Replacements in a minibinder against septicolysin

The target is septicolysin, with the sequence: MRLAEALILRADLDKSITDLKNRIVNNSLVQDGTKPAEDPERLFTELYAKIQELEDLIVRINSTNLAVKTDSGLSITSAIAKRDSLEKLHRILDAVSSHANTTVNRYSKTEILNVATVDIVALRKKIDKLAKERREIDVQIQAANWTNELV

The starting binder has the sequence: SELVKKLDKKGLELLLAHAKRMIKNFEEILEEDPSEEGEEYGEREVKEVMPLYTYEDYKEFKKDSEERLKEM

Backbone model:
Amino acid sequence: MRLAEALILRADLDKSITDLKNRIVNNSLVQDGTKPAEDPERLFTELYAKIQELEDLIVRINSTNLAVKTDSGLSITSAIAKRDSLEKLHRILDAVSSHANTTVNRYSKTEILNVATVDIVALRKKIDKLAKERREIDVQIQAANWTNELV
Amino acid sequence: SELVKKLDKKGLELLLAHAKRMIKNFEEILEEDPSEEGEEYGEREVKEVMPLYTYEDYKEFKKDSEERLKEM
């Protein structure tokens, strides 16, 4: 099984578990003298089996992410951390840039102008560089997912 | 796309199969209830390794993968 297939299976297991939870909840309480539409004991048995399958799959995915390297020579685990760090920094700098670039074009009681205390041009260049770096790392992660076997 | 260029034959076949599945899922949601969005995403986990691709992204993956597979 390729790593990408395992990631898809993990997502499908999560959805199946959520579906089973909802079905158990919906069949856990009935009017006295009636039967639930589905047998909760059967649903619980299926739930426990899927939870175990998910646990085993998570261990294998994480082991593969540590063992496999992207084209840049980082493990998949390290590449994910870097991508997510670049995304976090990008969001922070984008918020700072947006706030500092706000123009107040109305009369105020004091008539005092607002001024930026940060270099907006340099900040914008950094934001654009972060977005590019994140995209490049993400393509490397995805290529590794589709080309490497699950351990 | 950049991703498709990096894949081996098996990777392209798997991506094509996945793209076809995702296109079908998007089209079924749109046709049955155009006003209904897909499942609202909760807080996205930092360790998620597959980005959310759009319907248009999956159509591009399908097209590019099919073209590349014909040349192989």

Every structure and every effect on binding described here is computed, not measured.

The first mutant carries p.Leu52Asn, at a binder loop position where the leucine has no steady contact with the target. In this variant, predicted recognition of the target is improved over the starting design. Asn52 hydrogen-bonds to target Asp138, and its amide probably suits that carboxylate better than a hydrocarbon does. Nearby contacts shift too: binder Glu45 pairs with target Lys15, binder Val49 trades target Ile80 for Ile8, and backbone hydrogen bonds to target Arg83 and Asn145 disappear. This mutant becomes the parent.

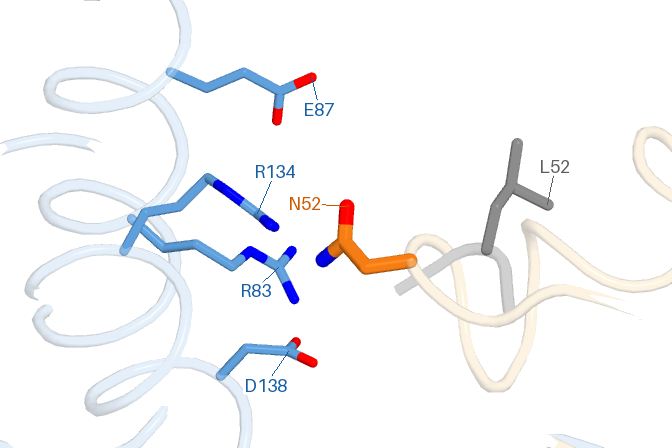
Overlay of p.Leu52Asn near target Arg83, Glu87, Arg134 and Asp138, with the old side chain gray, the new one orange and target residues blue. Throughout, dashed lines are the polar contacts of just the one model drawn; the text goes by what most predictions agree on, which may be fewer bonds.

The next mutant combines p.Leu3Ala, p.Asp8Asn and p.Leu15Phe. In the parent, Leu3 rests on target Gln142 and Ala143, Asp8 forms a salt bridge with target Arg2, and Leu15 lies against target Trp146. The calculation suggests much poorer binding, and the parent stays. No reliable bound arrangement emerges. Reduced packing, a lost charge and added bulk could each contribute.

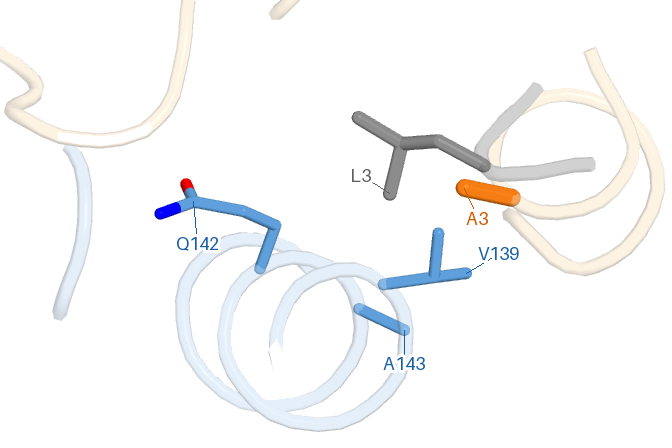
Overlay of p.Leu3Ala on the parent's pose, beside target Val139, Gln142 and Ala143.

Replacements p.Leu30Val, p.Glu39Ile and p.Lys62Glu fall in the binder's second, third and fourth helices, at residues with no lasting target contact. If they were made, binding would probably be improved. The new side chains also stay off the target, but binder Glu48 gains a salt bridge with target Lys15. The benefit may be indirect, through how the helices sit together, and cannot be assigned to any single replacement. All three pass into the parent.

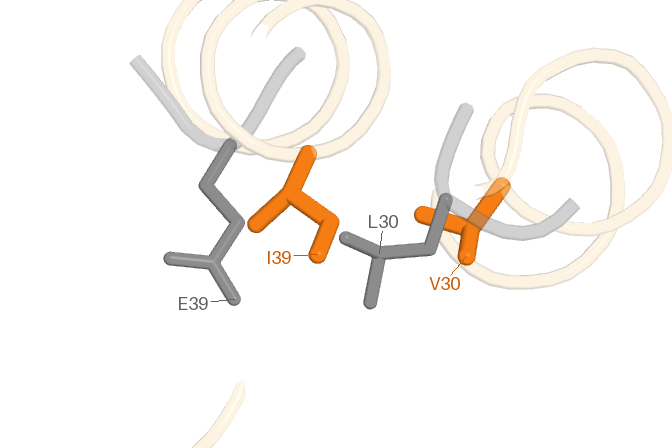
The sites of p.Leu30Val and p.Glu39Ile, with no target residue close enough to draw.

Another mutant joins p.Asp8Asn, p.Leu15Ala and p.His18Phe. The parent's Asp8 pairs with target Arg2, its Leu15 touches target Trp146, and its His18 meets target Ile8 and Trp146. Modelled recognition is far poorer than in the parent, which is kept. Ala15 and Phe18 retain the same partners, but Asn8 only grazes target Arg2 and Thr147. Binder Lys10 also loses target Glu149, and binder Tyr53 leaves target Gln142. Neutralizing Asp8 is a plausible cause, though the smaller side chain at 15 or the new ring at 18 may share responsibility.

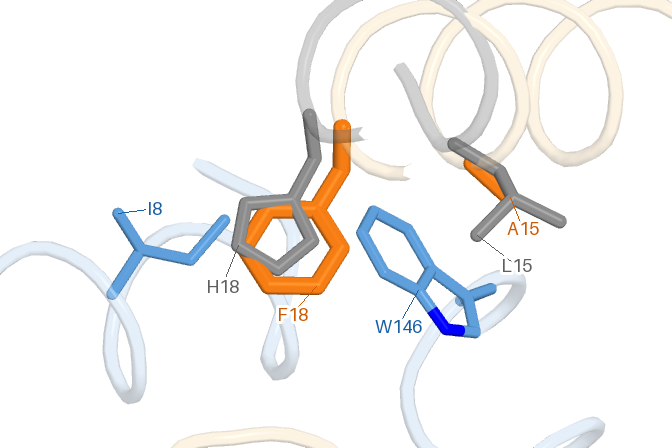
Replacements p.His18Phe and p.Leu15Ala beside target Ile8 and Trp146.

Next come p.Glu2Gln, p.Lys10Arg and p.Leu14Tyr. Binder Glu2 lies on target Val139, Lys10 bridges to target Glu149 while sitting against the like-charged target Arg2, and Leu14 fits among target Arg2, Glu5 and Trp146. The prediction is for much weaker binding, so the parent is unchanged. Each new residue keeps its predecessor's partners, and the contacts therefore do not explain the drop.

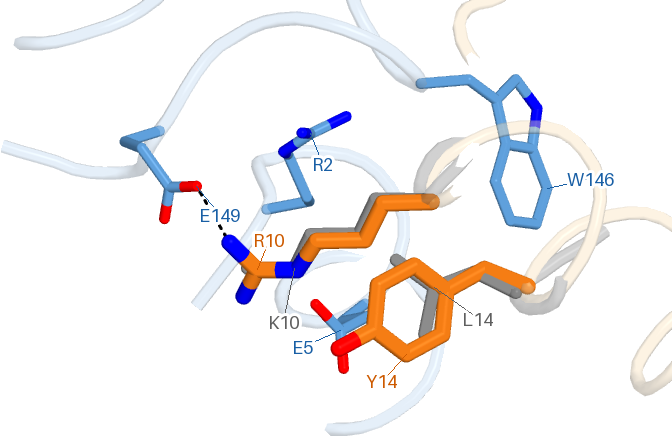
Replacements p.Leu14Tyr and p.Lys10Arg with target Arg2, Glu5, Trp146 and Glu149.

The single replacement p.Ala19Val alters a residue in the binder's second helix that has no steady target partner. If it were made, binding would probably be about the same. Val19 likewise makes no regular contact, so its extra methyl groups seem to add nothing to the interface. The parent keeps alanine.

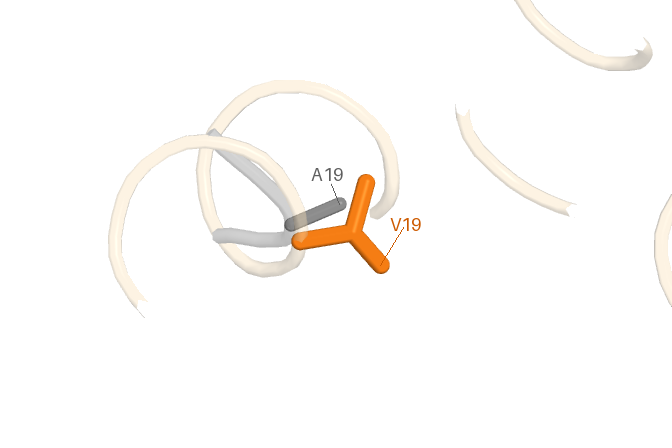
The site of p.Ala19Val, with no target residue in drawing range.

With p.Asp8Lys, the binder loop residue that pairs with target Arg2 reverses its charge. Predicted recognition falls far below that of the parent, and the mutant is set aside. Lys8 finds no stable partner, and the salt bridges from binder Lys10 to target Glu149 and from binder Arg21 to target Asp12 also vanish. Together with the mutants containing Asn8, this suggests that a negative charge facing target Arg2 helps hold the binder in place.

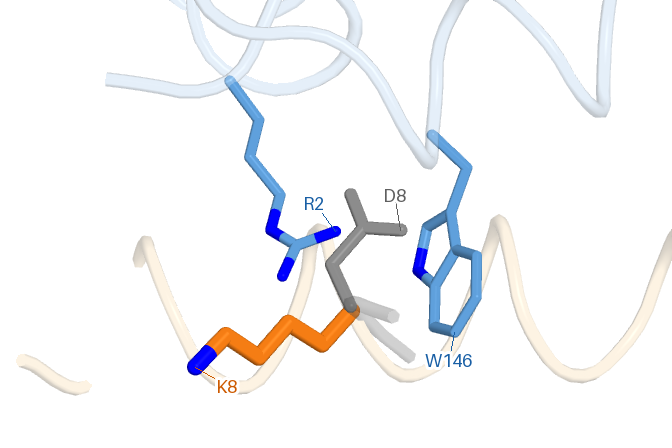
Overlay of the old and new side chains of p.Asp8Lys near target Arg2 and Trp146.

The following mutant carries p.Glu43Gln, p.Glu48Asp and p.Asp64Glu. Of the original residues, only Glu48 steadily engages the target, through its salt bridge with Lys15. The calculation points to poorer binding, and the parent stands. Asp48 loses that bridge, while Gln43 and Glu64 remain out of contact. A new hydrogen bond from binder Tyr53 to target Gln142 does not appear to compensate. Aspartate may be too short to reach the lysine, although that replacement is not tested alone.

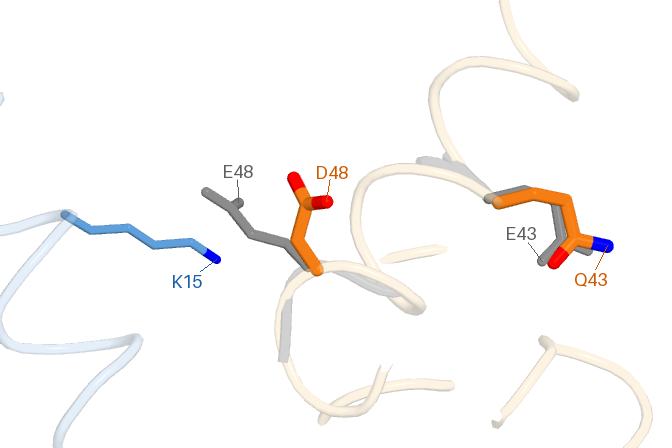
Replacements p.Glu48Asp and p.Glu43Gln, shown with target Lys15.

Replacement p.Phe61Leu changes an aromatic residue in the binder's fourth helix that makes no sustained contact with the target. If it were made, binding would be expected to improve. Leu61 stays off the target too, and the only new interface feature is binder Glu48 approaching the like-charged target Asp14. That does not account for a gain, so altered packing within the binder is a possible explanation. This mutant is the new parent.

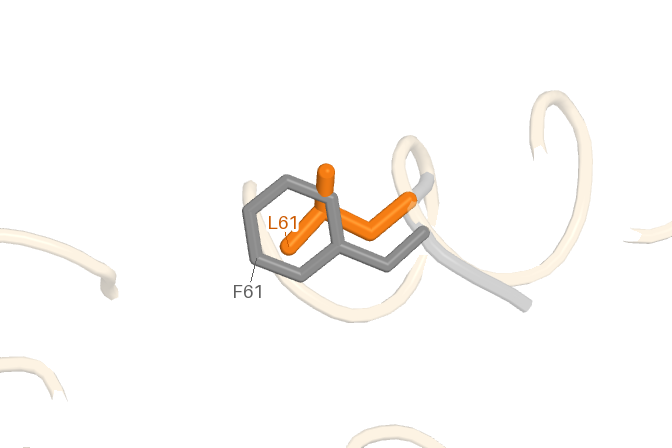
The site of p.Phe61Leu, with no target residue near enough to show.

A further mutant combines p.Gly11Leu, p.Leu14Thr and p.Tyr53Trp. Binder Gly11 just brushes target Arg2 and Trp146, Leu14 contacts target Arg2, Glu5 and Trp146, and Tyr53 leans on target Gln142. Computed recognition is much poorer than in the parent, which is retained. The binder has no dependable placement on the target. Leucine may crowd the space at 11, and threonine offers less nonpolar surface at 14, but neither effect can be separated from the larger ring at 53.

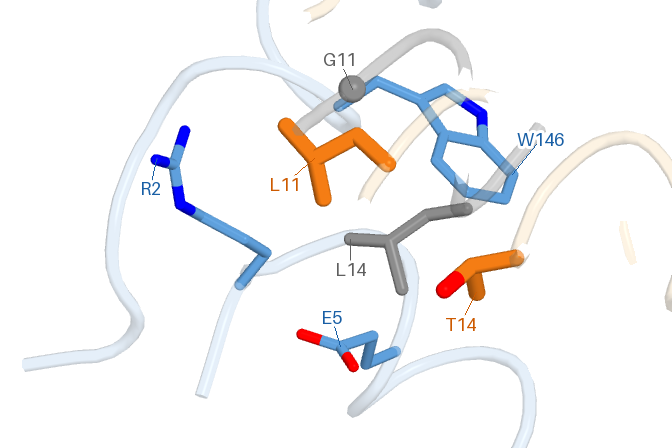
Replacements p.Leu14Thr and p.Gly11Leu beside target Arg2, Glu5 and Trp146.

In p.His18Tyr, the residue replaced lies against target Ile8 and Trp146. The modelling suggests essentially unchanged binding. Tyr18 covers the same target residues, so either ring seems able to do this job. The salt bridge between binder Glu45 and target Lys15 drops out without an evident net cost. The parent keeps histidine.

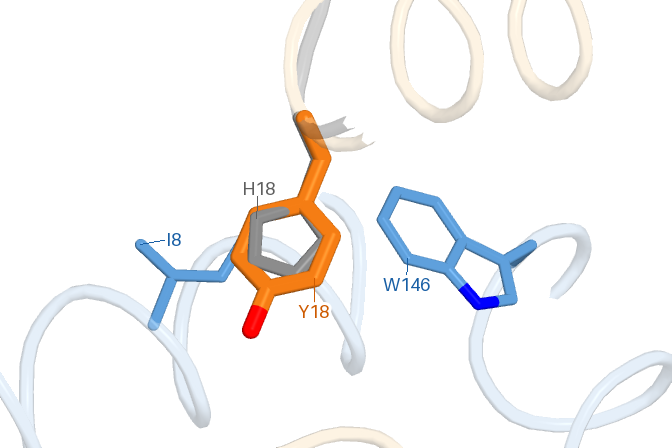
Replacement p.His18Tyr with target Ile8 and Trp146.

Replacement p.Lys10Tyr removes the binder lysine that pairs with target Glu149 and sits against target Arg2. If it were made, binding would probably be little affected. Tyr10 still rests on target Arg2 but forms no salt bridge, and binder Glu45 again loses target Lys15. Relief of the repulsion from the arginine may offset the lost attraction to the glutamate. The parent keeps lysine.

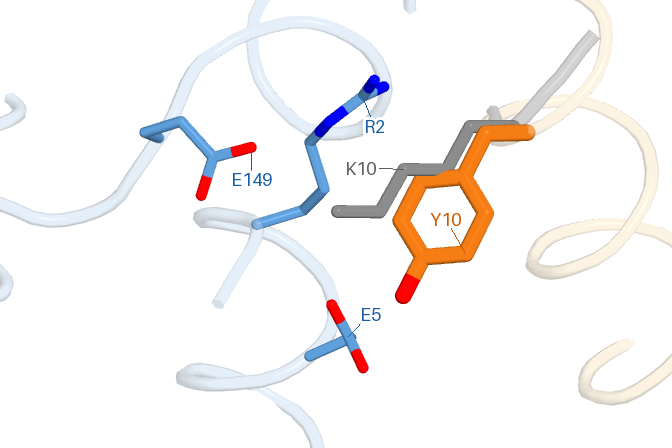
Replacement p.Lys10Tyr among target Arg2, Glu5 and Glu149.

The binder's second helix next receives p.Leu14Phe, p.Leu15Phe and p.Arg21Asn. Both leucines touch target Trp146, Leu14 also meets target Arg2 and Glu5, and Arg21 bridges to target Asp12. Predicted recognition is poorer than in the parent, and the mutant is not carried forward. The phenylalanines keep the leucines' partners, but Asn21 loses the bridge. Binder Val49 also leaves target Leu7, and binder Glu48 moves away from target Asp14. The missing ion pair or the bulkier rings could be responsible.

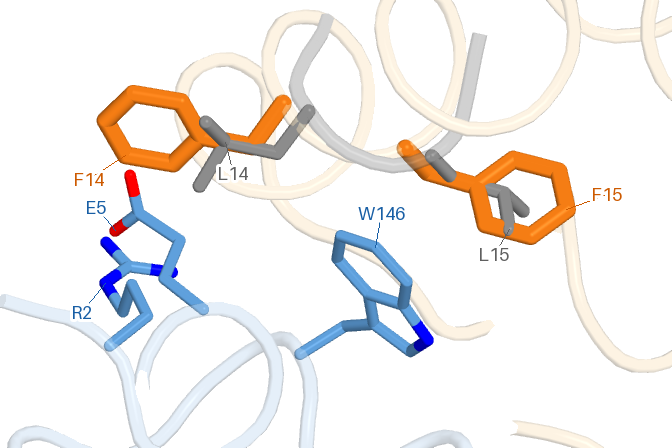
Replacements p.Leu14Phe and p.Leu15Phe with target Arg2, Glu5 and Trp146.

With p.Gly11Trp, the binder glycine that lightly touches target Arg2 and Trp146 is replaced on its own. The calculation suggests far weaker binding, leaving the parent in place. No credible bound position is found. The second helix probably passes too close to the target here to admit a large side chain, which also fits the mutant containing Leu11.

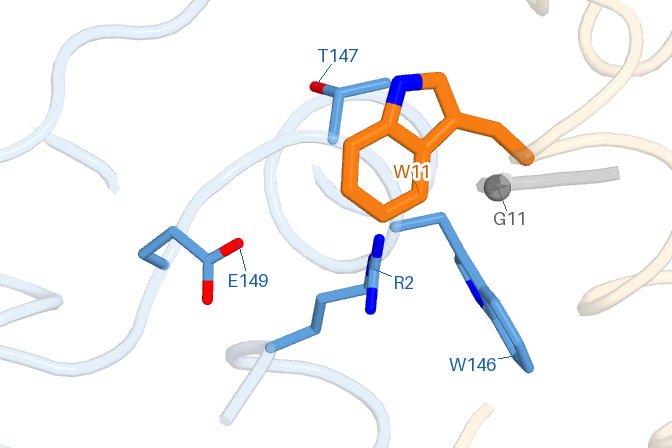
Replacement p.Gly11Trp near target Arg2, Trp146, Thr147 and Glu149.

Another mutant brings together p.Glu2His, p.Lys6Gln and p.Met50Ser. Binder Glu2 touches target Val139, Lys6 bridges to target Asp71 while lying across target Val139 and Ala143, and Met50 rests on target Gln142 and Trp146. If these replacements were made, binding would probably be severely compromised, so the parent stays. The modelled complex is too uncertain to yield contacts. Glutamine lacks the lysine's charge and serine lacks the methionine's nonpolar reach, but the share of each replacement is unknown.

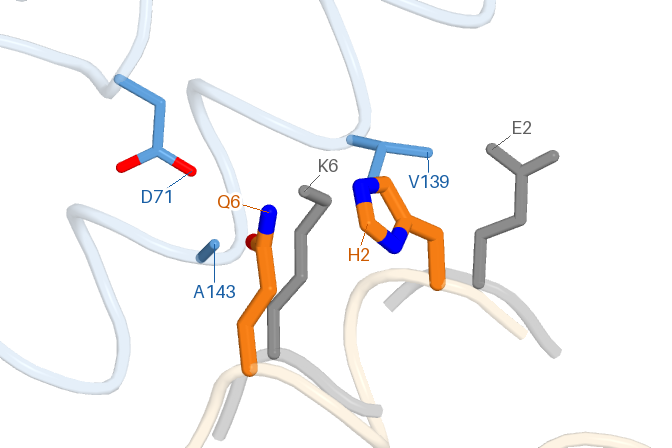
Overlay of p.Lys6Gln and p.Glu2His on the parent's pose, with target Asp71, Val139 and Ala143.

Replacement p.Lys10Arg now appears alone, at the binder lysine between target Arg2 and Glu149. Predicted recognition is about equal to that of the parent, which is kept. Arg10 preserves those contacts and adds a salt bridge with target Glu5, yet it still faces the positive target Arg2. This tolerance suggests that the earlier drop with Arg10 owed more to p.Glu2Gln or p.Leu14Tyr, though the parent has since changed.

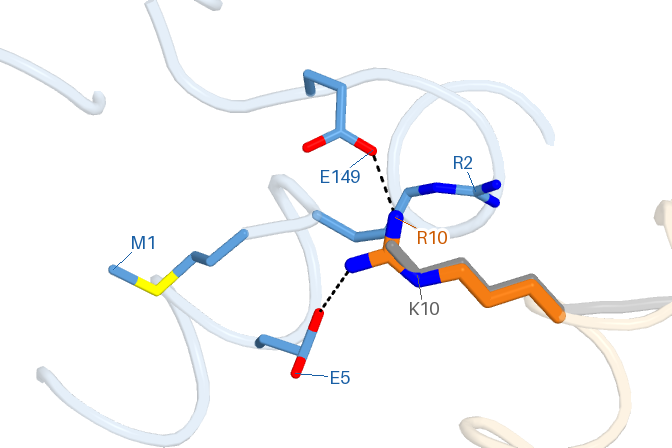
Replacement p.Lys10Arg with target Met1, Arg2, Glu5 and Glu149.

In p.Leu7His, the binder loop leucine that lies on target Ala143 and Trp146 gives way to histidine. The calculation indicates much poorer binding, and the parent is retained. The mutant cannot be placed on the target with confidence. A flat, polar imidazole is probably a poor substitute for leucine on this hydrophobic patch.

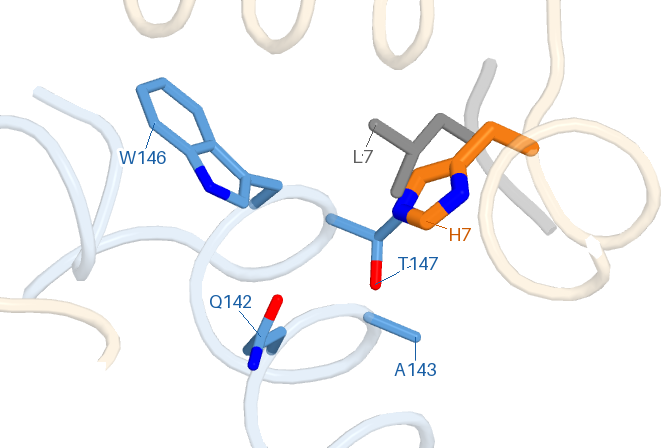
Replacement p.Leu7His near target Gln142, Ala143, Trp146 and Thr147.

The best design overall carries p.Leu30Val, p.Glu39Ile, p.Leu52Asn, p.Phe61Leu and p.Lys62Glu. Its predicted binding is far better than that of the starting design, and its interface is modelled with confidence. Its sequence is: SELVKKLDKKGLELLLAHAKRMIKNFEEIVEEDPSEEGIEYGEREVKEVMPNYTYEDYKELEKDSEERLKEM

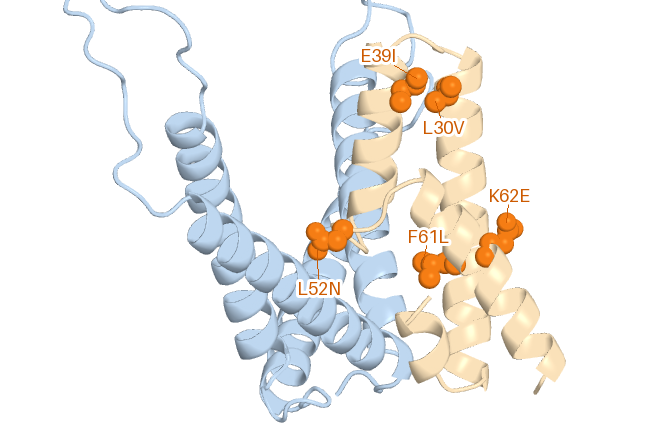
The final complex, with the target pale blue, the binder pale orange and side chains that differ from the start as orange spheres.

The predictions favor a binder that surrounds target Trp146 with mostly nonpolar side chains, here Leu7, Leu14, Leu15 and Met50, while binder Leu3 covers target Gln142 and Ala143. Binder position 18 accepts histidine or tyrosine against target Ile8 and Trp146. The clearest requirements, each backed by a single replacement, are a hydrophobic residue at 7, an acidic residue at 8 facing target Arg2, and minimal bulk at 11.

Around this patch, the predictions favor a hydrogen-bond donor at binder position 52 for target Asp138. They also support keeping binder Lys6 for target Asp71, Arg21 for target Asp12 and the full-length Glu48 for target Lys15, although that evidence, like the evidence for binder Leu3, Leu14, Leu15 and Met50, comes from combined replacements. Binder position 10 tolerates lysine, arginine or tyrosine, and residues away from the interface are worth varying, since positions 30, 39 and 62 as a group and position 61 alone give predicted gains. The changes to avoid are a polar ring at binder position 7, loss or reversal of the charge at 8, and a large side chain at 11.